We start from a 71-residue helical minibinder, modelled against a gene transfer agent family protein from Hyphomicrobiales.

The target sequence: MSRTARAEISCWDGEHTFQLRIGELRLLQEKCDAGPQHIFTRLGDGTWRLDDIRETLRLGLIGAGLEQQTALDLIKRHVDTVPLLENVEAARAVILAVLVGVEDEKLGKSAPAKETDLPHSPGESSASPASTAPGS

The starting binder: MSEEKKEYIEREFEKAVERAKKLPSPGQAFASVFIAFSKAFKEANGRLPTFEDIKNQLKSLLDFIKKLAKQ

Modelled complex:
Amino acid sequence: MSRTARAEISCWDGEHTFQLRIGELRLLQEKCDAGPQHIFTRLGDGTWRLDDIRETLRLGLIGAGLEQQTALDLIKRHVDTVPLLENVEAARAVILAVLVGVEDEKLGKSAPAKETDLPHSPGESSASPASTAPGS
Amino acid sequence: MSEEKKEYIEREFEKAVERAKKLPSPGQAFASVFIAFSKAFKEANGRLPTFEDIKNQLKSLLDFIKKLAKQ
């Protein structure tokens, strides 16, 4: 719905945007052998695996629009060169944005332009295309 | 959690919200405020917040982000 749910983090030596979309989330689940809620939990209780940090950030960069090689380059430059603990909180923020779906009401004029074709706040909630699949 | 720890965390959350009003996008504001909350929580409690610990703060954070995006 709204691209304002992207996590833009002041990290490393600048500002970087992360957004795990569904495709990246599926890959992340495979790489980590855990779903995003579980990854969030592991990042918080100290039982994380390397990929909980590294792949979250790498795939987040890709989902936000970076090419795979560019994302890998940033990871090699900024994650692989420092203690892993320095990137735990950034990874947690990226996952949290996905878990809660941080987005404005899209009514906002400063929100990145996106589709409003759909439900406005008065929303015809019945417009959810509950797939009218002709079932059966 | 003790009342003093709650007050400390809440003050740090509010400070982060004030700083985030100057940030250029809601996504940046969200990440900035959450990371500040997480650090304050860790300082007060000696551990990172769980999702349950965050739930109470999420409502305020998301409300703030919605207001910011409308401007």

Every structure here is computed, and every change in binding reflects how a prediction model rates that variant's interface, with nothing measured.

The binder meets the target mainly through its second and third helices. Its Phe30, Phe34, Phe51, Ile54, Leu58 and Leu62 cover a hydrophobic surface that includes target Phe40, Leu96 and Val100. Around the start of helix 2, binder Ser25 and Gly27 hydrogen-bond to Glu8, on a target strand. Each round alters the parent sequence, meaning the best design so far.

## Round 1: G27E

G27E is predicted to weaken binding. The binder's glycine makes a backbone-to-backbone hydrogen bond with target Glu8. Glutamate gives that up, lying against target Arg6 and Ala7 and forming a salt bridge with the arginine. The new charge pair apparently cannot repay the lost backbone bond, and glycine stays.

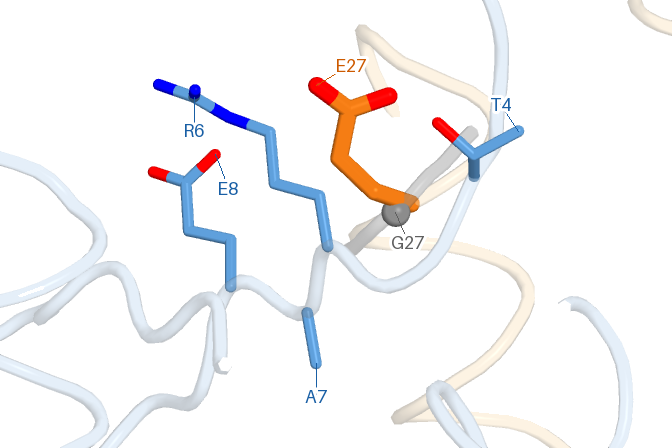
G27E beside target Arg6, Ala7 and Glu8, with the old side chain gray, the new one orange and target residues blue. These views use one predicted model apiece and draw its polar contacts as dashes; only those that persist from model to model count as bonds in the text.

## Round 2: F30W + L48Y

F30W + L48Y ranks far worse. In the parent sequence, Phe30 nestles among target Leu96, Ala97, Val100 and Val102, while the binder's loop residue Leu48 meets target Gly44 and Arg92. Both replacements are bulkier and may not fit, but the variant cannot be placed reliably on the target, and we cannot blame either alone.

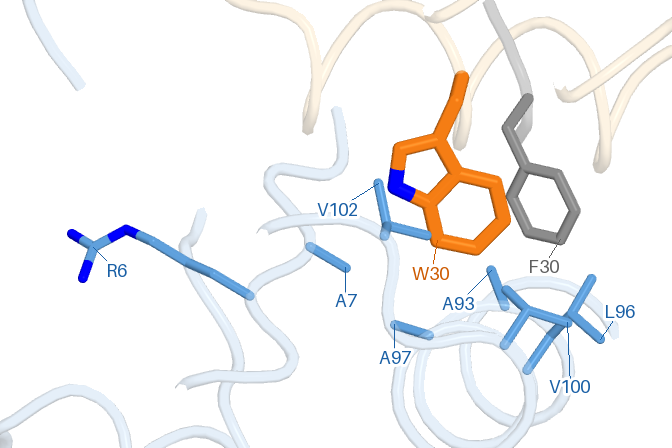
F30W among target Leu96, Ala97, Val100 and Val102.

## Round 3: P24G

P24G ranks better and gives us a new parent sequence. In this loop before binder helix 2, neither proline nor glycine holds a consistent contact with the target. A more flexible backbone might help the helix settle, though the contacts offer no explanation.

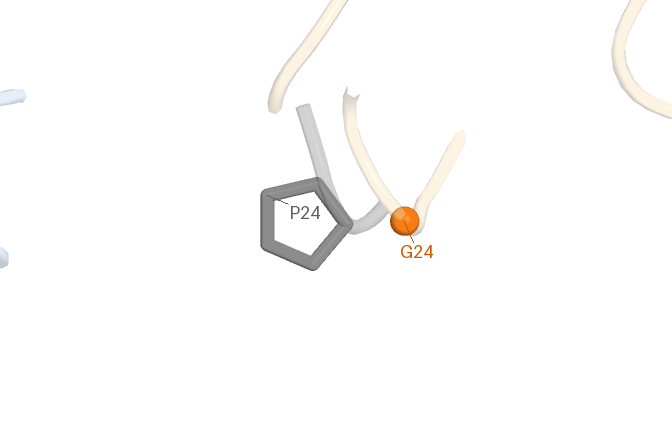
P24G, with no target residue near enough to show.

## Round 4: F34L

With F34L, predicted binding weakens sharply. The ring on binder helix 2 reaches target Phe40, Arg92, Ala93 and Leu96, whereas leucine keeps only Ala93 and Leu96. The binder shifts, and its Ser38 loses a hydrogen bond to target Glu89. Hydrophobic character alone seems insufficient without the ring's reach, so we keep phenylalanine.

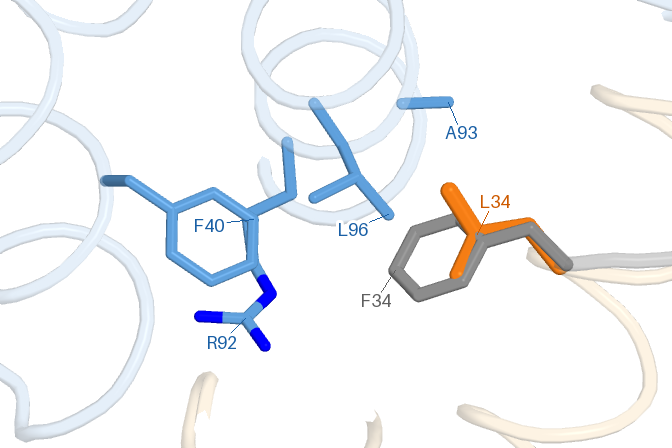
F34L with target Phe40, Arg92, Ala93 and Leu96.

## Round 5: P26Q + I65V

P26Q + I65V ranks far below the parent sequence. Binder Pro26, at the start of helix 2, rests against target Asp104, and binder Ile65, in helix 3, grazes target Val102 and Glu103. Neither replacement maintains a contact, and the binder moves. Losing hold of this target loop may be the cost, although the two effects cannot be separated.

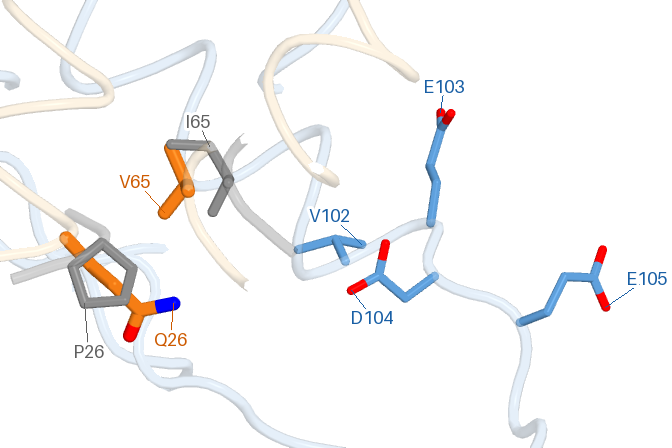
P26Q + I65V near target Val102, Glu103, Asp104 and Glu105.

## Round 6: I54G

I54G is predicted to weaken binding greatly. Glycine removes the helix 3 side chain that leans on target Phe40, and binder Phe51 also loses target Val100. A backbone hydrogen bond appears between binder Ala69 and target Lys106, but it seems a poor trade for hydrophobic packing. Glycine may also loosen the helix.

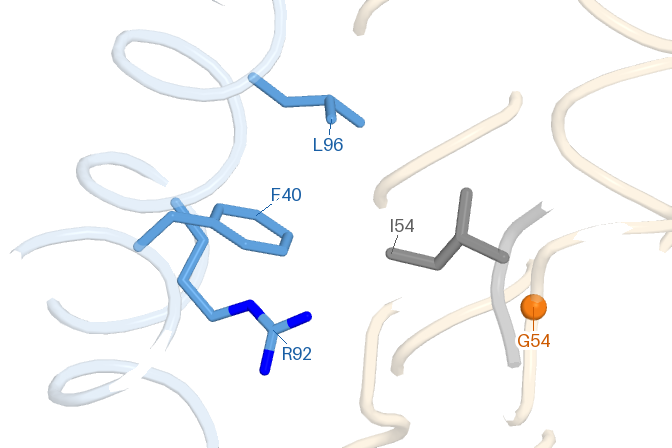
I54G with target Phe40, Arg92 and Leu96.

## Round 7: Q28K + S38D

Q28K + S38D is predicted to strengthen binding, and both helix 2 substitutions carry forward. Binder Lys28 keeps glutamine's contact with target Glu8 and adds a salt bridge to target Glu15. Binder Asp38 trades serine's hydrogen bond to target Glu89 for a salt bridge with target Arg92, still touching Glu89, which the binder's Ile35 and Lys39 now meet too. Matching charges plausibly help, but we cannot divide the credit.

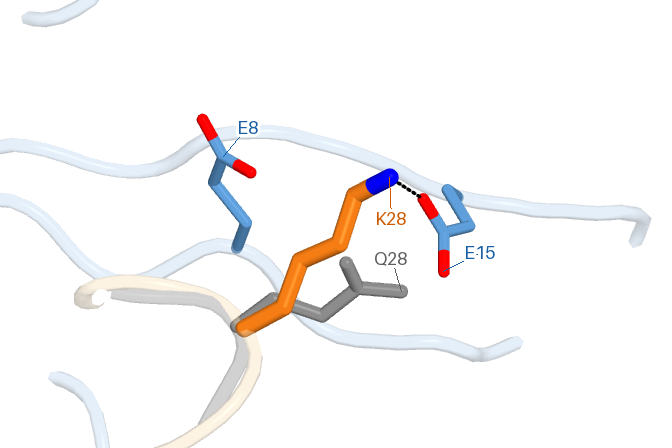
Q28K beside target Glu8 and Glu15, with the old binder overlaid on the new pose.

## Round 8: G27T

G27T ranks better and joins the parent sequence. Threonine preserves the backbone hydrogen bond to target Glu8 and adds packing against target Arg6, although binder Ser25 loses its own bond to Glu8. Recall that glutamate also reaches Arg6 but sacrifices the backbone bond. The comparison suggests that a side chain helps here provided the backbones stay paired.

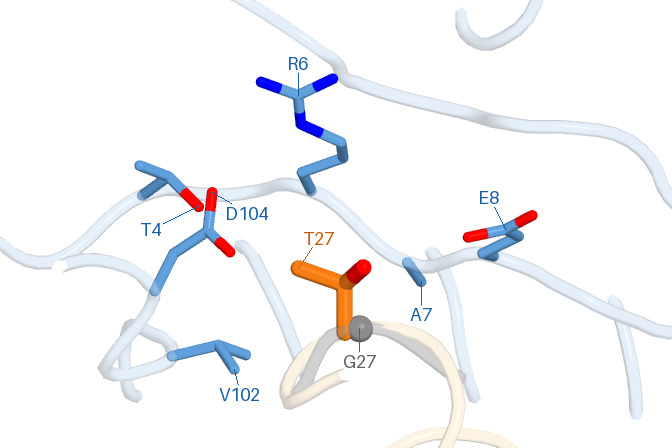
G27T with target Arg6, Ala7, Glu8 and Asp104.

## Round 9: F34G

F34G ranks far worse. Without the ring, this binder position loses target Phe40, Arg92, Ala93 and Leu96 altogether, probably leaving a hollow in the interface. Binder Phe51 picks up target Leu96 and Leu99, but that does not rescue the design.

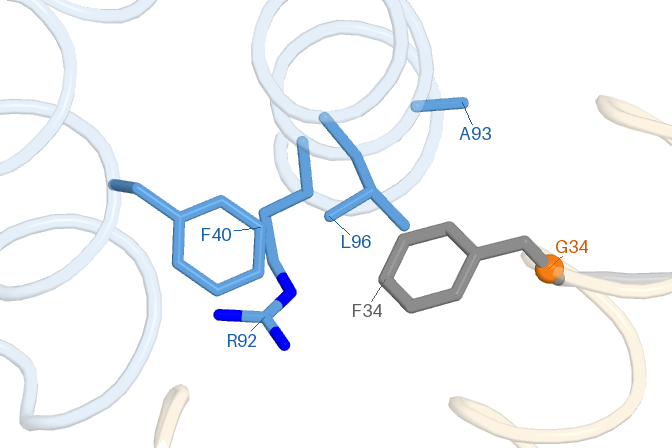
F34G facing target Phe40, Arg92, Ala93 and Leu96.

## Round 10: I54P

For I54P, the prediction is much weaker binding. Like glycine, proline loses isoleucine's contact with target Phe40. Both are also poor helix formers, so the damage could come from lost packing, a disturbed binder helix 3, or both.

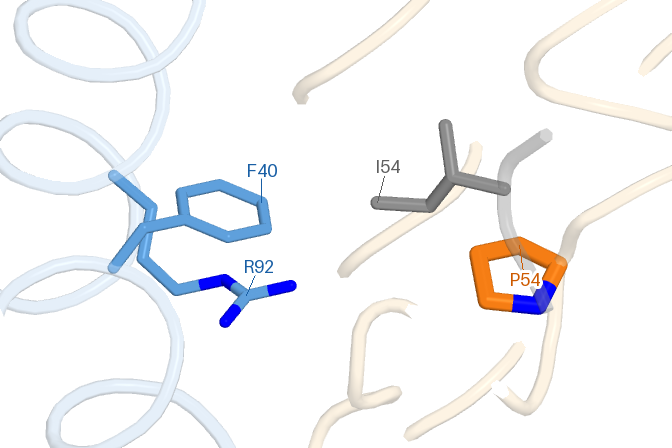
I54P near target Phe40 and Arg92.

## Round 11: D53E

D53E is predicted to strengthen binding, and we keep it. Neither acid at this helix 3 position engages the target consistently, but binder Leu58 gains a contact with target Leu96. Glutamate generally suits helices better than aspartate, so the benefit may be indirect, through a steadier helix.

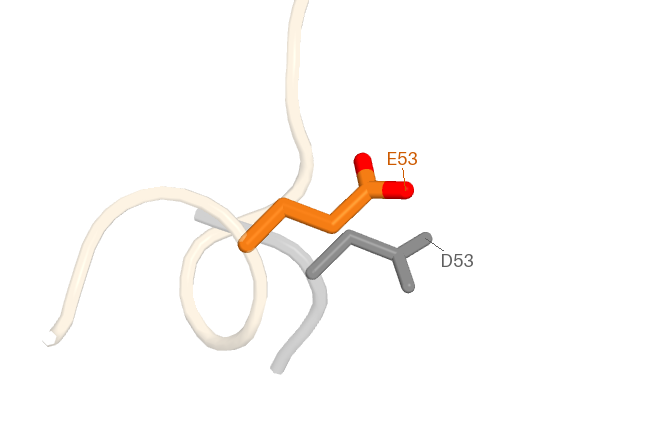
D53E, with no target residue within drawing distance.

## Round 12: S32F

S32F leaves the ranking about the same. Neither serine nor phenylalanine finds a lasting target partner from this spot on binder helix 2. The added hydrophobic surface seems to go unused, and the parent sequence stands.

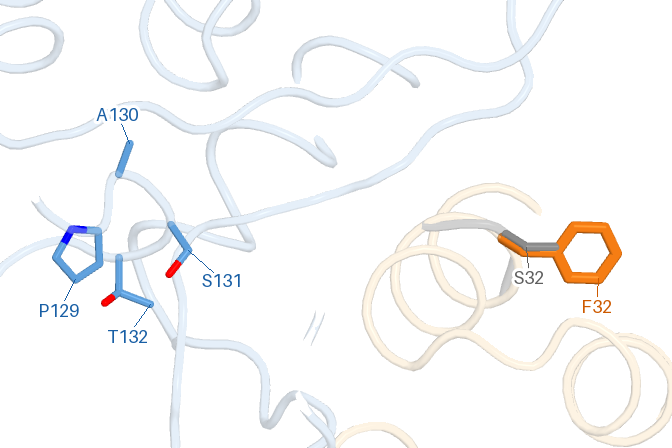
S32F with target Pro129, Ala130, Ser131 and Thr132.

## Round 13: F34I + I35R

F34I + I35R ranks much worse. Binder Ile34, like leucine earlier, retains target Ala93 and Leu96 but misses Phe40 and Arg92. Binder Arg35 keeps target Ile9 and hydrogen-bonds to the backbone of target Ser10, while surrendering target Glu89 and Ala93. Binder Ile54 also comes off target Phe40. The result fits the earlier losses of the ring, though arginine may contribute.

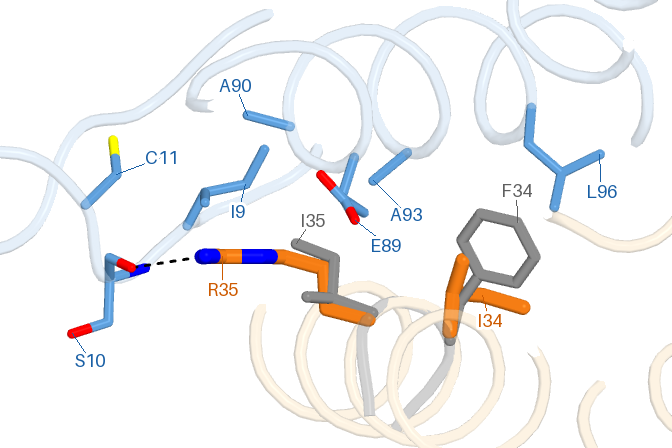
F34I + I35R among target Ile9, Ser10, Glu89, Ala93 and Leu96.

## Round 14: L58A

L58A is predicted to weaken binding substantially. From binder helix 3, leucine spans target Leu96 and Val100, and alanine holds neither. The binder shifts, its Leu62 leaves target Val100, and its Thr27 loses the backbone bond to target Glu8. This leucine therefore appears to help seat the whole binder.

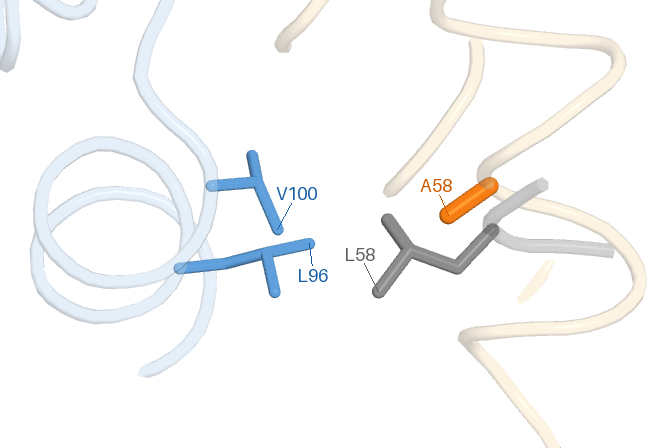
L58A opposite target Leu96 and Val100.

## Round 15: L23R

With L23R, predicted binding is essentially unchanged. Neither side chain at this helix 1 position makes a persistent target contact. The binder repositions and its Pro26 meets target Glu105, with no evident benefit, so leucine remains.

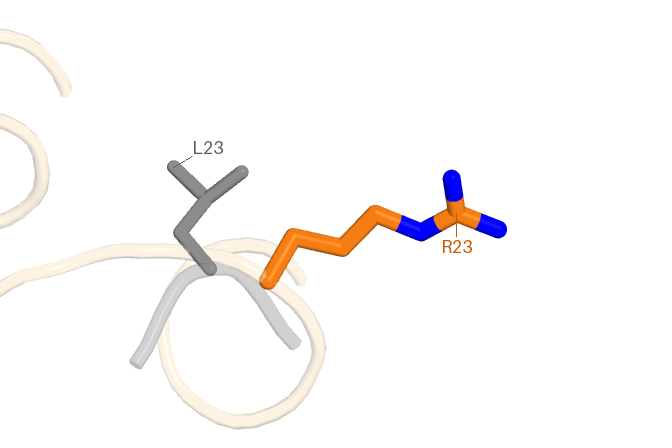
L23R, with the old binder overlaid on the new pose and no target residue close enough to draw.

## Round 16: K70Y

K70Y ranks about level with the parent sequence and is not kept. Near the end of binder helix 3, lysine lies against target Met1, while tyrosine only brushes target Ser2 and Glu103. Exchanging these peripheral contacts seems to matter little.

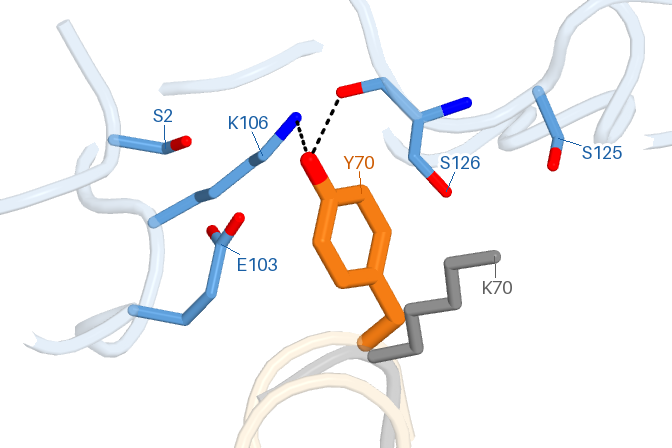
K70Y near target Ser2 and Glu103, with the old binder overlaid on the new pose.

## What this target wants

The best design carries P24G + G27T + Q28K + S38D + D53E. It ranks far better than the start, and its interface is predicted with confidence.

Its sequence: MSEEKKEYIEREFEKAVERAKKLGSPTKAFASVFIAFDKAFKEANGRLPTFEEIKNQLKSLLDFIKKLAKQ

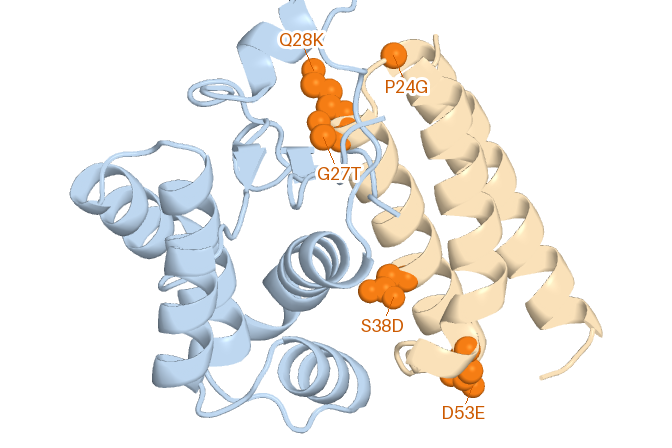
The final complex, with the target pale blue, the binder pale orange and side chains that differ from the start as orange spheres.

The predictions favor a well-filled hydrophobic center over target Phe40, Leu96 and Val100. On the binder, that means an aromatic ring at Phe34 and substantial aliphatic side chains at Ile54 and Leu58, with Phe30, Phe51 and Leu62 completing the patch.

Around that center, they favor a threonine at binder position 27 that preserves the backbone bond to target Glu8. They also favor complementary charges, tested only together: binder Lys28 facing target Glu15, and binder Asp38 facing target Arg92. Away from the contacts, binder Gly24 and Glu53 appear to help indirectly.

They argue against shrinking binder positions 34, 54 or 58, putting glycine or proline at position 54, and gaining a salt bridge at the expense of the backbone bond. Enlarging binder Phe30 and Leu48 together also fares badly, as does the paired change at Pro26 and Ile65. For this target, the predictions reward keeping the hydrophobic center intact and refining what surrounds it.